# Nanobody side chains against a RelE/ParE family protein

The target was a bacterial plasmid stabilization system protein of the RelE/ParE family.

Target sequence: MKQVVFHPLAEKELIDAAIYYEGQEPDLGEKYLAEVGQAVSFIAQYPEAGFIVRGSLRRLTLPKFPYYLLYRVLGNAQIRVLAVAHHKRRPKYWVDRE

Starting nanobody, numbered sequentially along the chain: QVQLVESGGSLVQPGGSLRLSCAASGRTSSIYFMGWFRQAPGKEREFVAAIDWIDPSTNYADSAKGRFTLSRDNTKNTVYLQMNSLKPDDTAVYYCAADDLTDLGDDYDFLPYWGQGTQVTVSS

A model of the two together, with the target as the first chain:
Amino acid sequence: MKQVVFHPLAEKELIDAAIYYEGQEPDLGEKYLAEVGQAVSFIAQYPEAGFIVRGSLRRLTLPKFPYYLLYRVLGNAQIRVLAVAHHKRRPKYWVDRE
Amino acid sequence: QVQLVESGGSLVQPGGSLRLSCAASGRTSSIYFMGWFRQAPGKEREFVAAIDWIDPSTNYADSAKGRFTLSRDNTKNTVYLQMNSLKPDDTAVYYCAADDLTDLGDDYDFLPYWGQGTQVTVSS
């Protein structure tokens, strides 16, 4: 399995969304984080399963939340998650992330 | 619940072709990921190809590109894997798998539904 590493801005997006959901309903932030954790485990096991957005960039949609993981498979057995993006955010706001 | 039934696996000669089918039934309106995985004896299961059911796009592992083609029939909730130019290395049990947004329960499994598998054997 490959190692998954979050870009700092993607990590912030994850935390901000979890705080938002927990404020809406008890345990909802925890459910959100659990679903992200399952998606992370999936791409670690099956790095090529995410759908190509552009070039080497891949996306995986979360089942129960309006977010997707945007990630890249690197040549050193590493996966870099570049964004945890809400479906309604401006497309390509993440284009400068490495 | 979603039920998946694979069919079409068989024995073929190298260079031959096969078409696998995966029919989904049950609560299929919430499927958004549907794809094929395979496992050869003594190896870890690996990704082959998948389709985004909602925002239609297809995706292939490097081992499948150029040889395998994934298509779907939304009216039948069925996904087809056309496999051409088959090689002995393609010998495996092929599994269909899907994700159902409404039926995750407490286990939080990202890809909870798997078929029984269909055997593909490529041999002289």

Every structure here was predicted, and each verdict on binding reflects a computed interface score rather than a measurement.

## 1. F33Y and D52E

We begin with F33Y in CDR1 and D52E in CDR2, a design that was superior to the starting nanobody by the score. Both residues still packed against target F51, and the longer acid kept the salt bridge to target R59. Binder S57 now leaned on that phenylalanine too. With so little altered, the source of the gain was unclear. This design became the template.

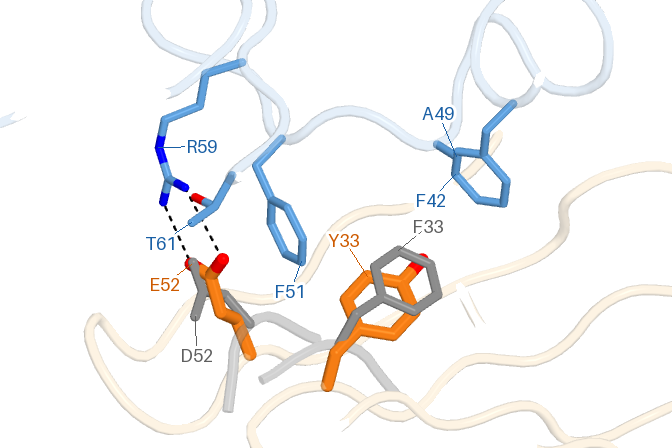
The F33Y and D52E replacements near target F51, R59 and T61, with old side chains gray, new ones orange and target residues blue. In every panel, a dashed line is a polar contact in that particular model; some don't hold up in repeat predictions, and the text doesn't count them.

## 2. Y33H and N59S

Combining Y33H with N59S in CDR2 gave a design far inferior to the template, with no reliable pose. Binder Y33 and N59 had both rested on target F51, and N59 had also hydrogen-bonded to the backbone of the target's E48–G50 loop. Serine may have been too short to reach that backbone, though the smaller, more polar histidine could share the blame.

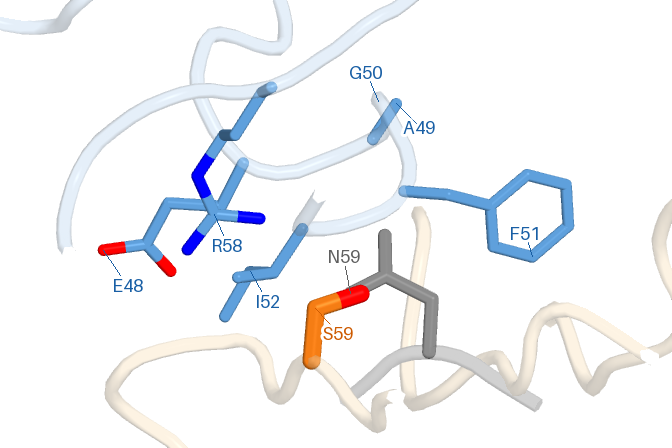
N59S beside target E48, A49, G50 and F51.

## 3. E52D

On its own, the reversal E52D scored about level with the template. Aspartate, like glutamate, lay against target F51 and paired with target R59, although binder S57 lost its contact with F51. Either acid apparently served, which suggests that the first design owed more to F33Y. The template kept E52.

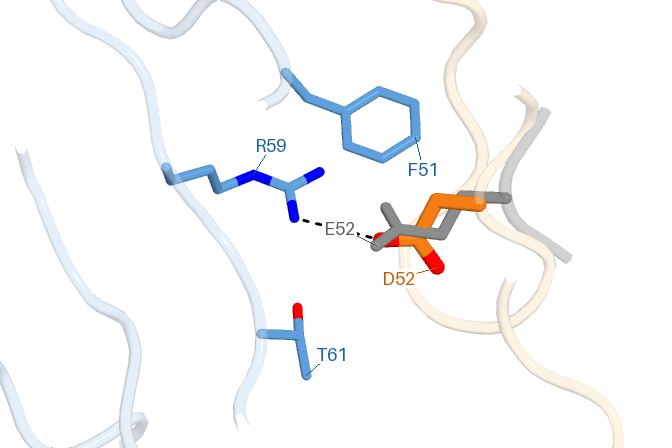
E52D with target F51, R59 and T61.

## 4. D103W

In CDR3, D103W left the score essentially unchanged. The aspartate had only grazed target K64, whereas tryptophan spread across target K31, K64 and F65. But notice the neighbor: binder L104 stopped packing on K64. The large ring may simply have traded one contact for another, and it was not kept.

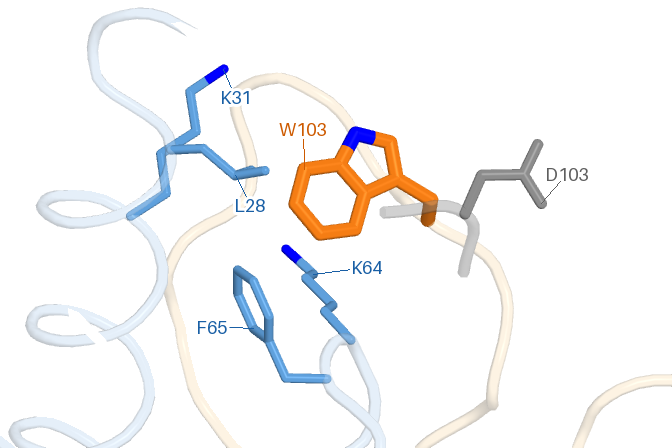
D103W among target L28, K31, K64 and F65.

## 5. N59Y and G105K

With N59Y and the CDR3 replacement G105K, the design was far inferior by the score. It could not be placed on the target with confidence. Binder G105 had made no consistent contact, while N59 had bonded to the target's E48–G50 backbone. A bulky tyrosine probably could not reproduce the compact amide's geometry, although losing a flexible glycine might also have disturbed CDR3.

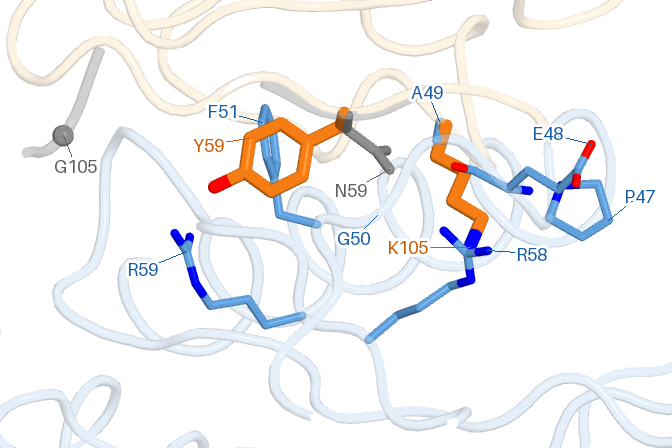
N59Y and G105K laid onto the earlier design's pose, with target E48, A49, G50 and F51.

## 6. N59K and L104S

Next came N59K with L104S in CDR3, and the result was far inferior to the template. Again the pose was uncertain. The design gave up both the asparagine's backbone hydrogen bonds and the leucine's packing on target K64 and F65. Short, aromatic and charged substitutes for binder N59 had now all accompanied a large drop. That pointed to the asparagine, though each came with a second replacement.

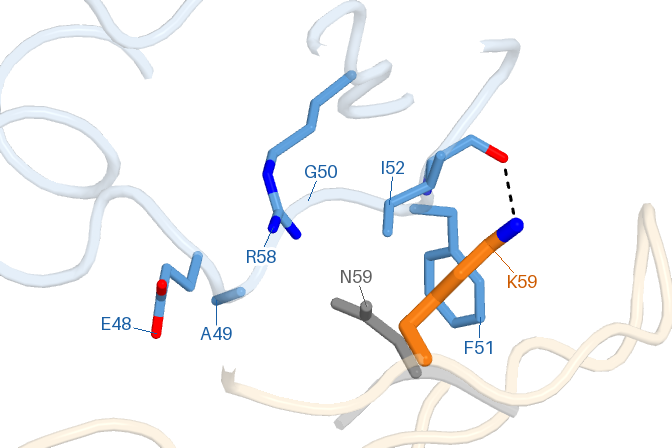
N59K beside target E48, A49, G50, F51 and R58.

## 7. L104N and L111V

The CDR3 pair L104N and L111V was neither superior nor inferior by the score. Asparagine only brushed target K64, where leucine had packed on K64 and F65. Valine preserved the hydrophobic contact with target F42, and binder F110 added one with target T61. Binder L104 thus seemed dispensable, strengthening the suspicion that N59K had caused the previous drop. The template stayed as it was.

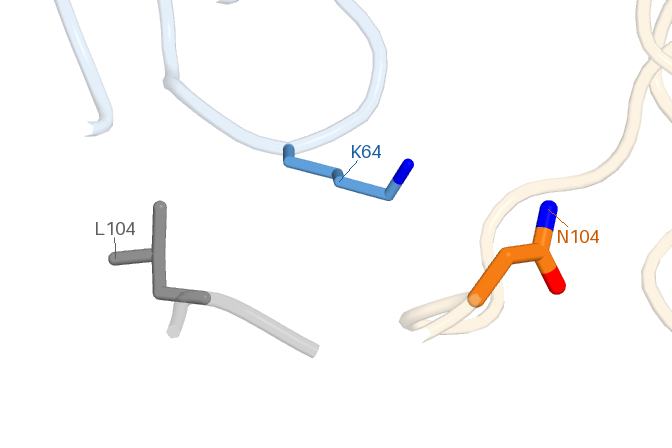
L104N near target K64, with the old binder laid onto the new pose.

## 8. D106N and D109G

Two CDR3 aspartates were exchanged in D106N and D109G, and this design was superior by the score. The contacts did not explain it: position 106 had no consistent partner before or after, and position 109 remained at the fringe of target Q38. Shedding two negative charges from an acidic loop, or gaining glycine's flexibility, may have helped. Both replacements entered the template.

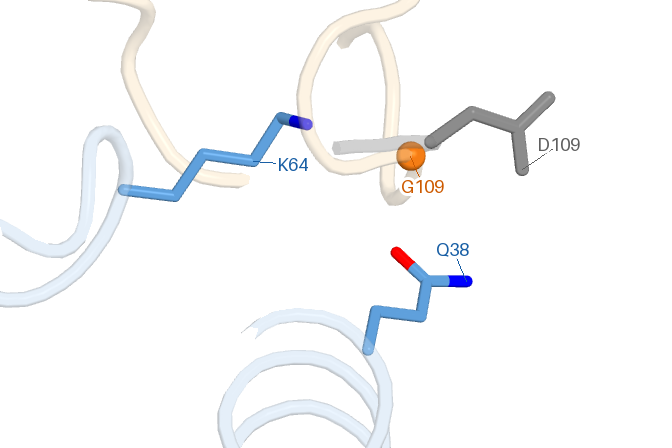
D109G near target Q38 and K64.

## 9. F110S

The single CDR3 replacement F110S proved inferior to the template. Phenylalanine had bridged Q38, A39 and F42 on the target's helix with target L60 and P63, while serine held no lasting contact. Binder D55 gained a salt bridge and S57 a hydrogen bond, both with target R59, yet these did not make up the difference. This largely nonpolar patch apparently needed a sizable hydrophobic side chain.

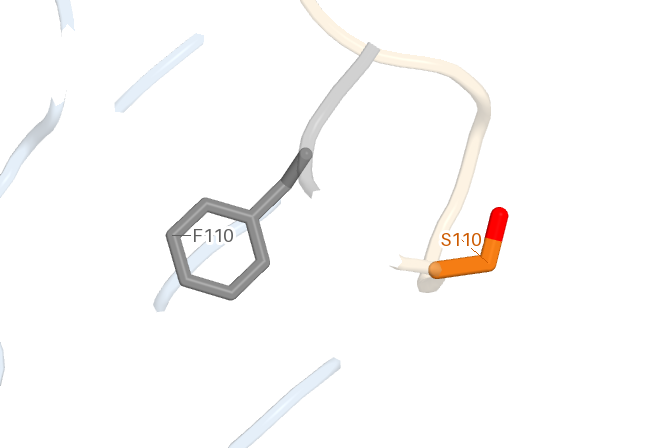
F110S with the old binder laid onto the new pose, and no target residue close enough to be drawn.

## 10. Y33D and I51W

When Y33D was joined by I51W in CDR2, the design came out far inferior by the score. No dependable pose emerged. Aspartate put a charge where an aromatic ring had met target F51. Binder I51 had hardly reached that residue, and since this position usually faces into a nanobody's fold, tryptophan might have crowded the core. Either replacement could have been responsible.

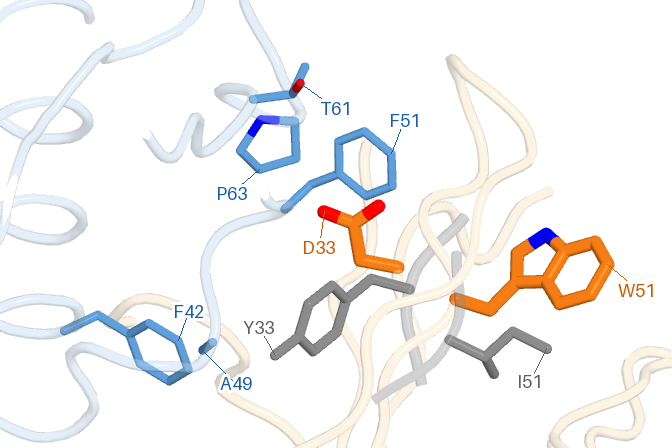
Y33D and I51W with target F42, A49, F51, T61 and P63.

## 11. E52W and L104E

E52W together with L104E made an inferior design by the score. Tryptophan packed on target L60 and T61, giving up the glutamate's contact with target F51 and its salt bridge to target R59. Binder D55 took over that bridge, but binder Y33 also came off F51. Position 104 went from a marginal contact with target K64 to no steady one. The disruption around F51 looked the likelier cause, though it was not isolated.

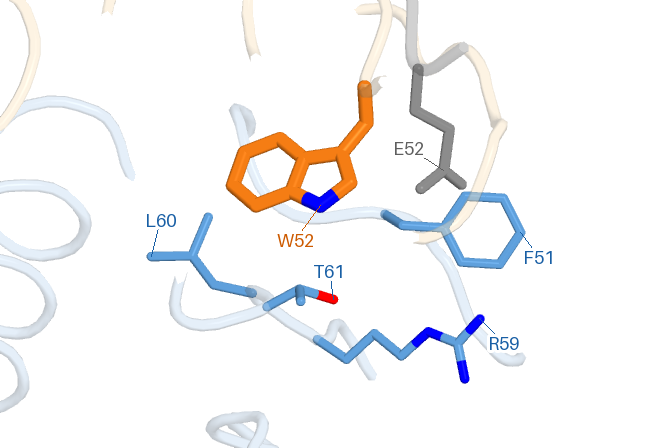
E52W with target F51, R59, L60 and T61.

## 12. Y33W and S57R

By the score, Y33W with S57R in CDR2 was inferior to the template. The larger ring reached target F42 as well as F51, but binder L111 lost F42, and binder Y32 exchanged packing on target P63 for a hydrogen bond to target T61. Meanwhile arginine, replacing a serine that had skimmed F51, brought positive charge close to target R59. Crowding, repulsion or both could account for the decline.

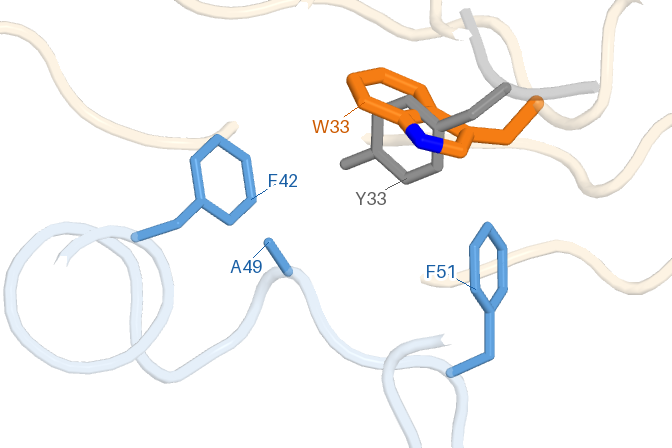
Y33W beside target F42, A49 and F51.

## 13. A50L

Now consider A50L in CDR2, which was far superior to the template by the score. Alanine had scarcely reached target F51, whereas leucine packed against it. Look also at binder Y33: it gained packing on target L60 and P63 and a hydrogen bond to the backbone of target T61. The leucine plausibly filled a hydrophobic gap and helped seat the tyrosine. As the only replacement, it earned the credit and was carried forward.

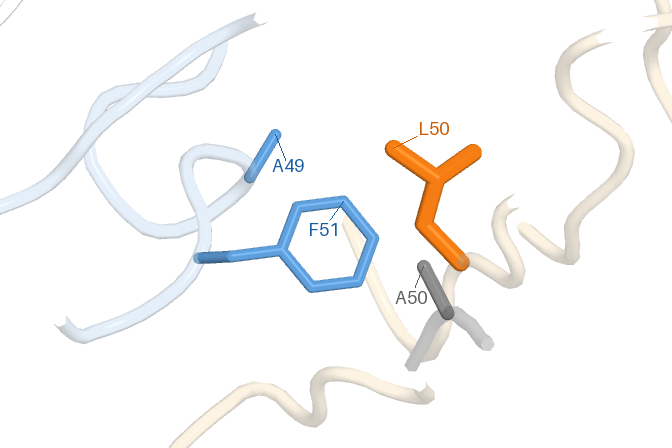
A50L next to target A49 and F51.

## 14. Y33S and L50W

The design carrying Y33S and L50W ranked far inferior to the new template. Its pose was too uncertain to read. Serine removed the ring that had touched target F51, L60 and P63, and probably could not reach the backbone of target T61. Tryptophan may also have overfilled the space leucine occupied against F51. The two effects could not be separated.

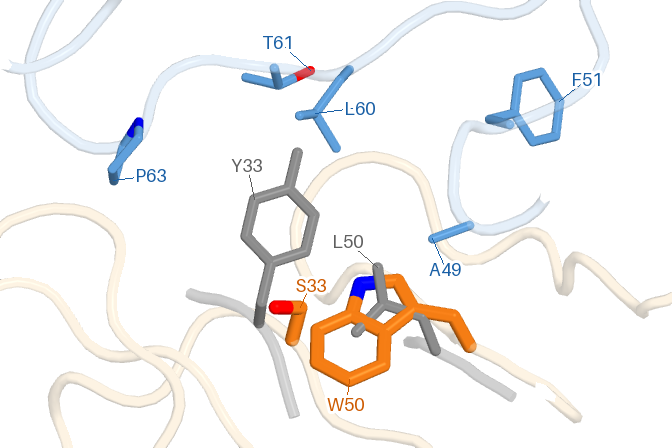
Y33S and L50W with target F51, L60, T61 and P63.

## 15. T58I and N106Q

T58I in CDR2 and N106Q in CDR3 made little difference to the score. Isoleucine, like threonine, stayed on the margin of target F51. In the template, binder N106 had by now formed a hydrogen bond through its backbone to target Q38, while glutamine only grazed that residue. Neither side chain seemed decisive, and the template was retained.

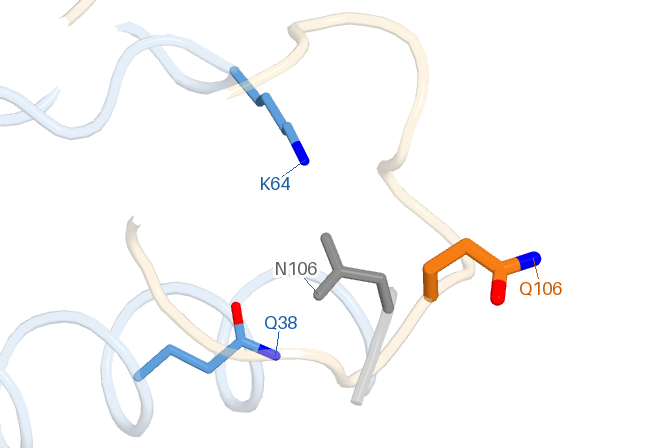
N106Q near target Q38 and K64.

## 16. Y32H and L111Y

Pairing Y32H in CDR1 with L111Y produced a design far inferior by the score. Histidine kept target T61 but lost target P63. The new tyrosine packed on and hydrogen-bonded to target Q38, abandoning leucine's contact with target F42.

The changes spread further. Binder Y33 also lost P63, and binder E52 and D103 lost hydrogen bonds to target T61 and K64, respectively. Binder Y108 gained target K31 and K64, and the backbone of binder F110 bonded to target Q38. These gains apparently could not repay the losses around P63 and F42, though neither replacement was tested alone.

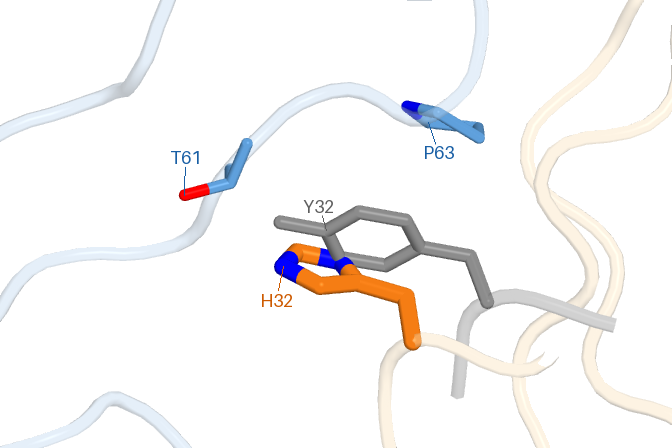
Y32H beside target T61 and P63.

## 17. L50I and G109A

L50I with G109A scored on a par with the template. Isoleucine packed on target F51 as leucine had, and alanine, like glycine, was barely in reach of target Q38. Binder L104 lost its packing on target K31, E35 and K64 at no evident net cost. Either branched hydrophobic side chain seemed to suit position 50, and the template was left unchanged.

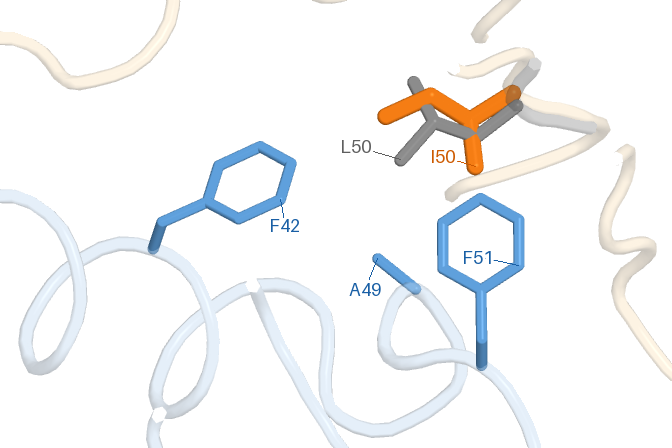
L50I with target F42, A49 and F51.

## What the predictions favored

The best design overall was the thirteenth, which carried F33Y, A50L, D52E, D106N and D109G. It was far superior to the starting nanobody by the score, and its interface was predicted with confidence.

Final sequence: QVQLVESGGSLVQPGGSLRLSCAASGRTSSIYYMGWFRQAPGKEREFVALIEWIDPSTNYADSAKGRFTLSRDNTKNTVYLQMNSLKPDDTAVYYCAADDLTDLGNDYGFLPYWGQGTQVTVSS

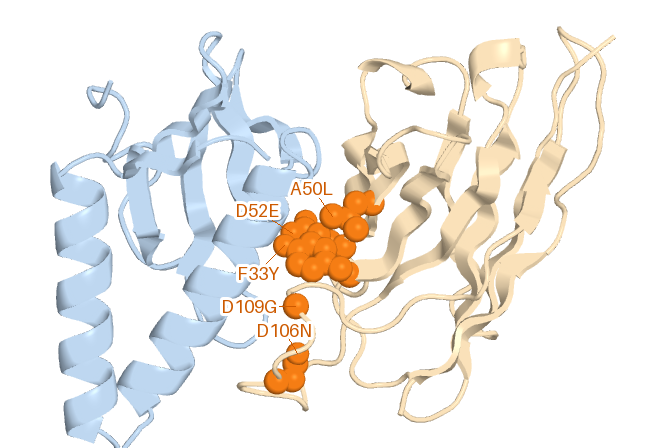
The whole final complex, with the target pale blue, the binder pale orange and side chains that differ from the start as orange spheres.

So what did this target want? Around target F51, the predictions favored leucine or isoleucine at binder position 50 and tyrosine at 33. They also favored an acid at 52 facing target R59, and asparagine at 59 bonding to the target's E48–G50 backbone.

Around target F42 and P63, they favored phenylalanine at binder position 110, with leucine or valine at 111 and tyrosine at 32. Framework residues F37 and F47 of the binder packed on target Y46 and its neighbors, but were never varied. Binder positions 58, 103 and 104 appeared more forgiving, and 106 and 109 did better as neutral residues than as a pair of aspartates.

The clearest thing to avoid was shrinking binder F110 to serine. Evidence from paired replacements also argued against changing binder N59, putting small or polar residues at 33, introducing tryptophan at 33 or 50 through 52, and placing positive charge near target R59. Above all, the predictions favored hydrophobic side chains sized to fit around target F51 and F42, with the neighboring polar contacts preserved.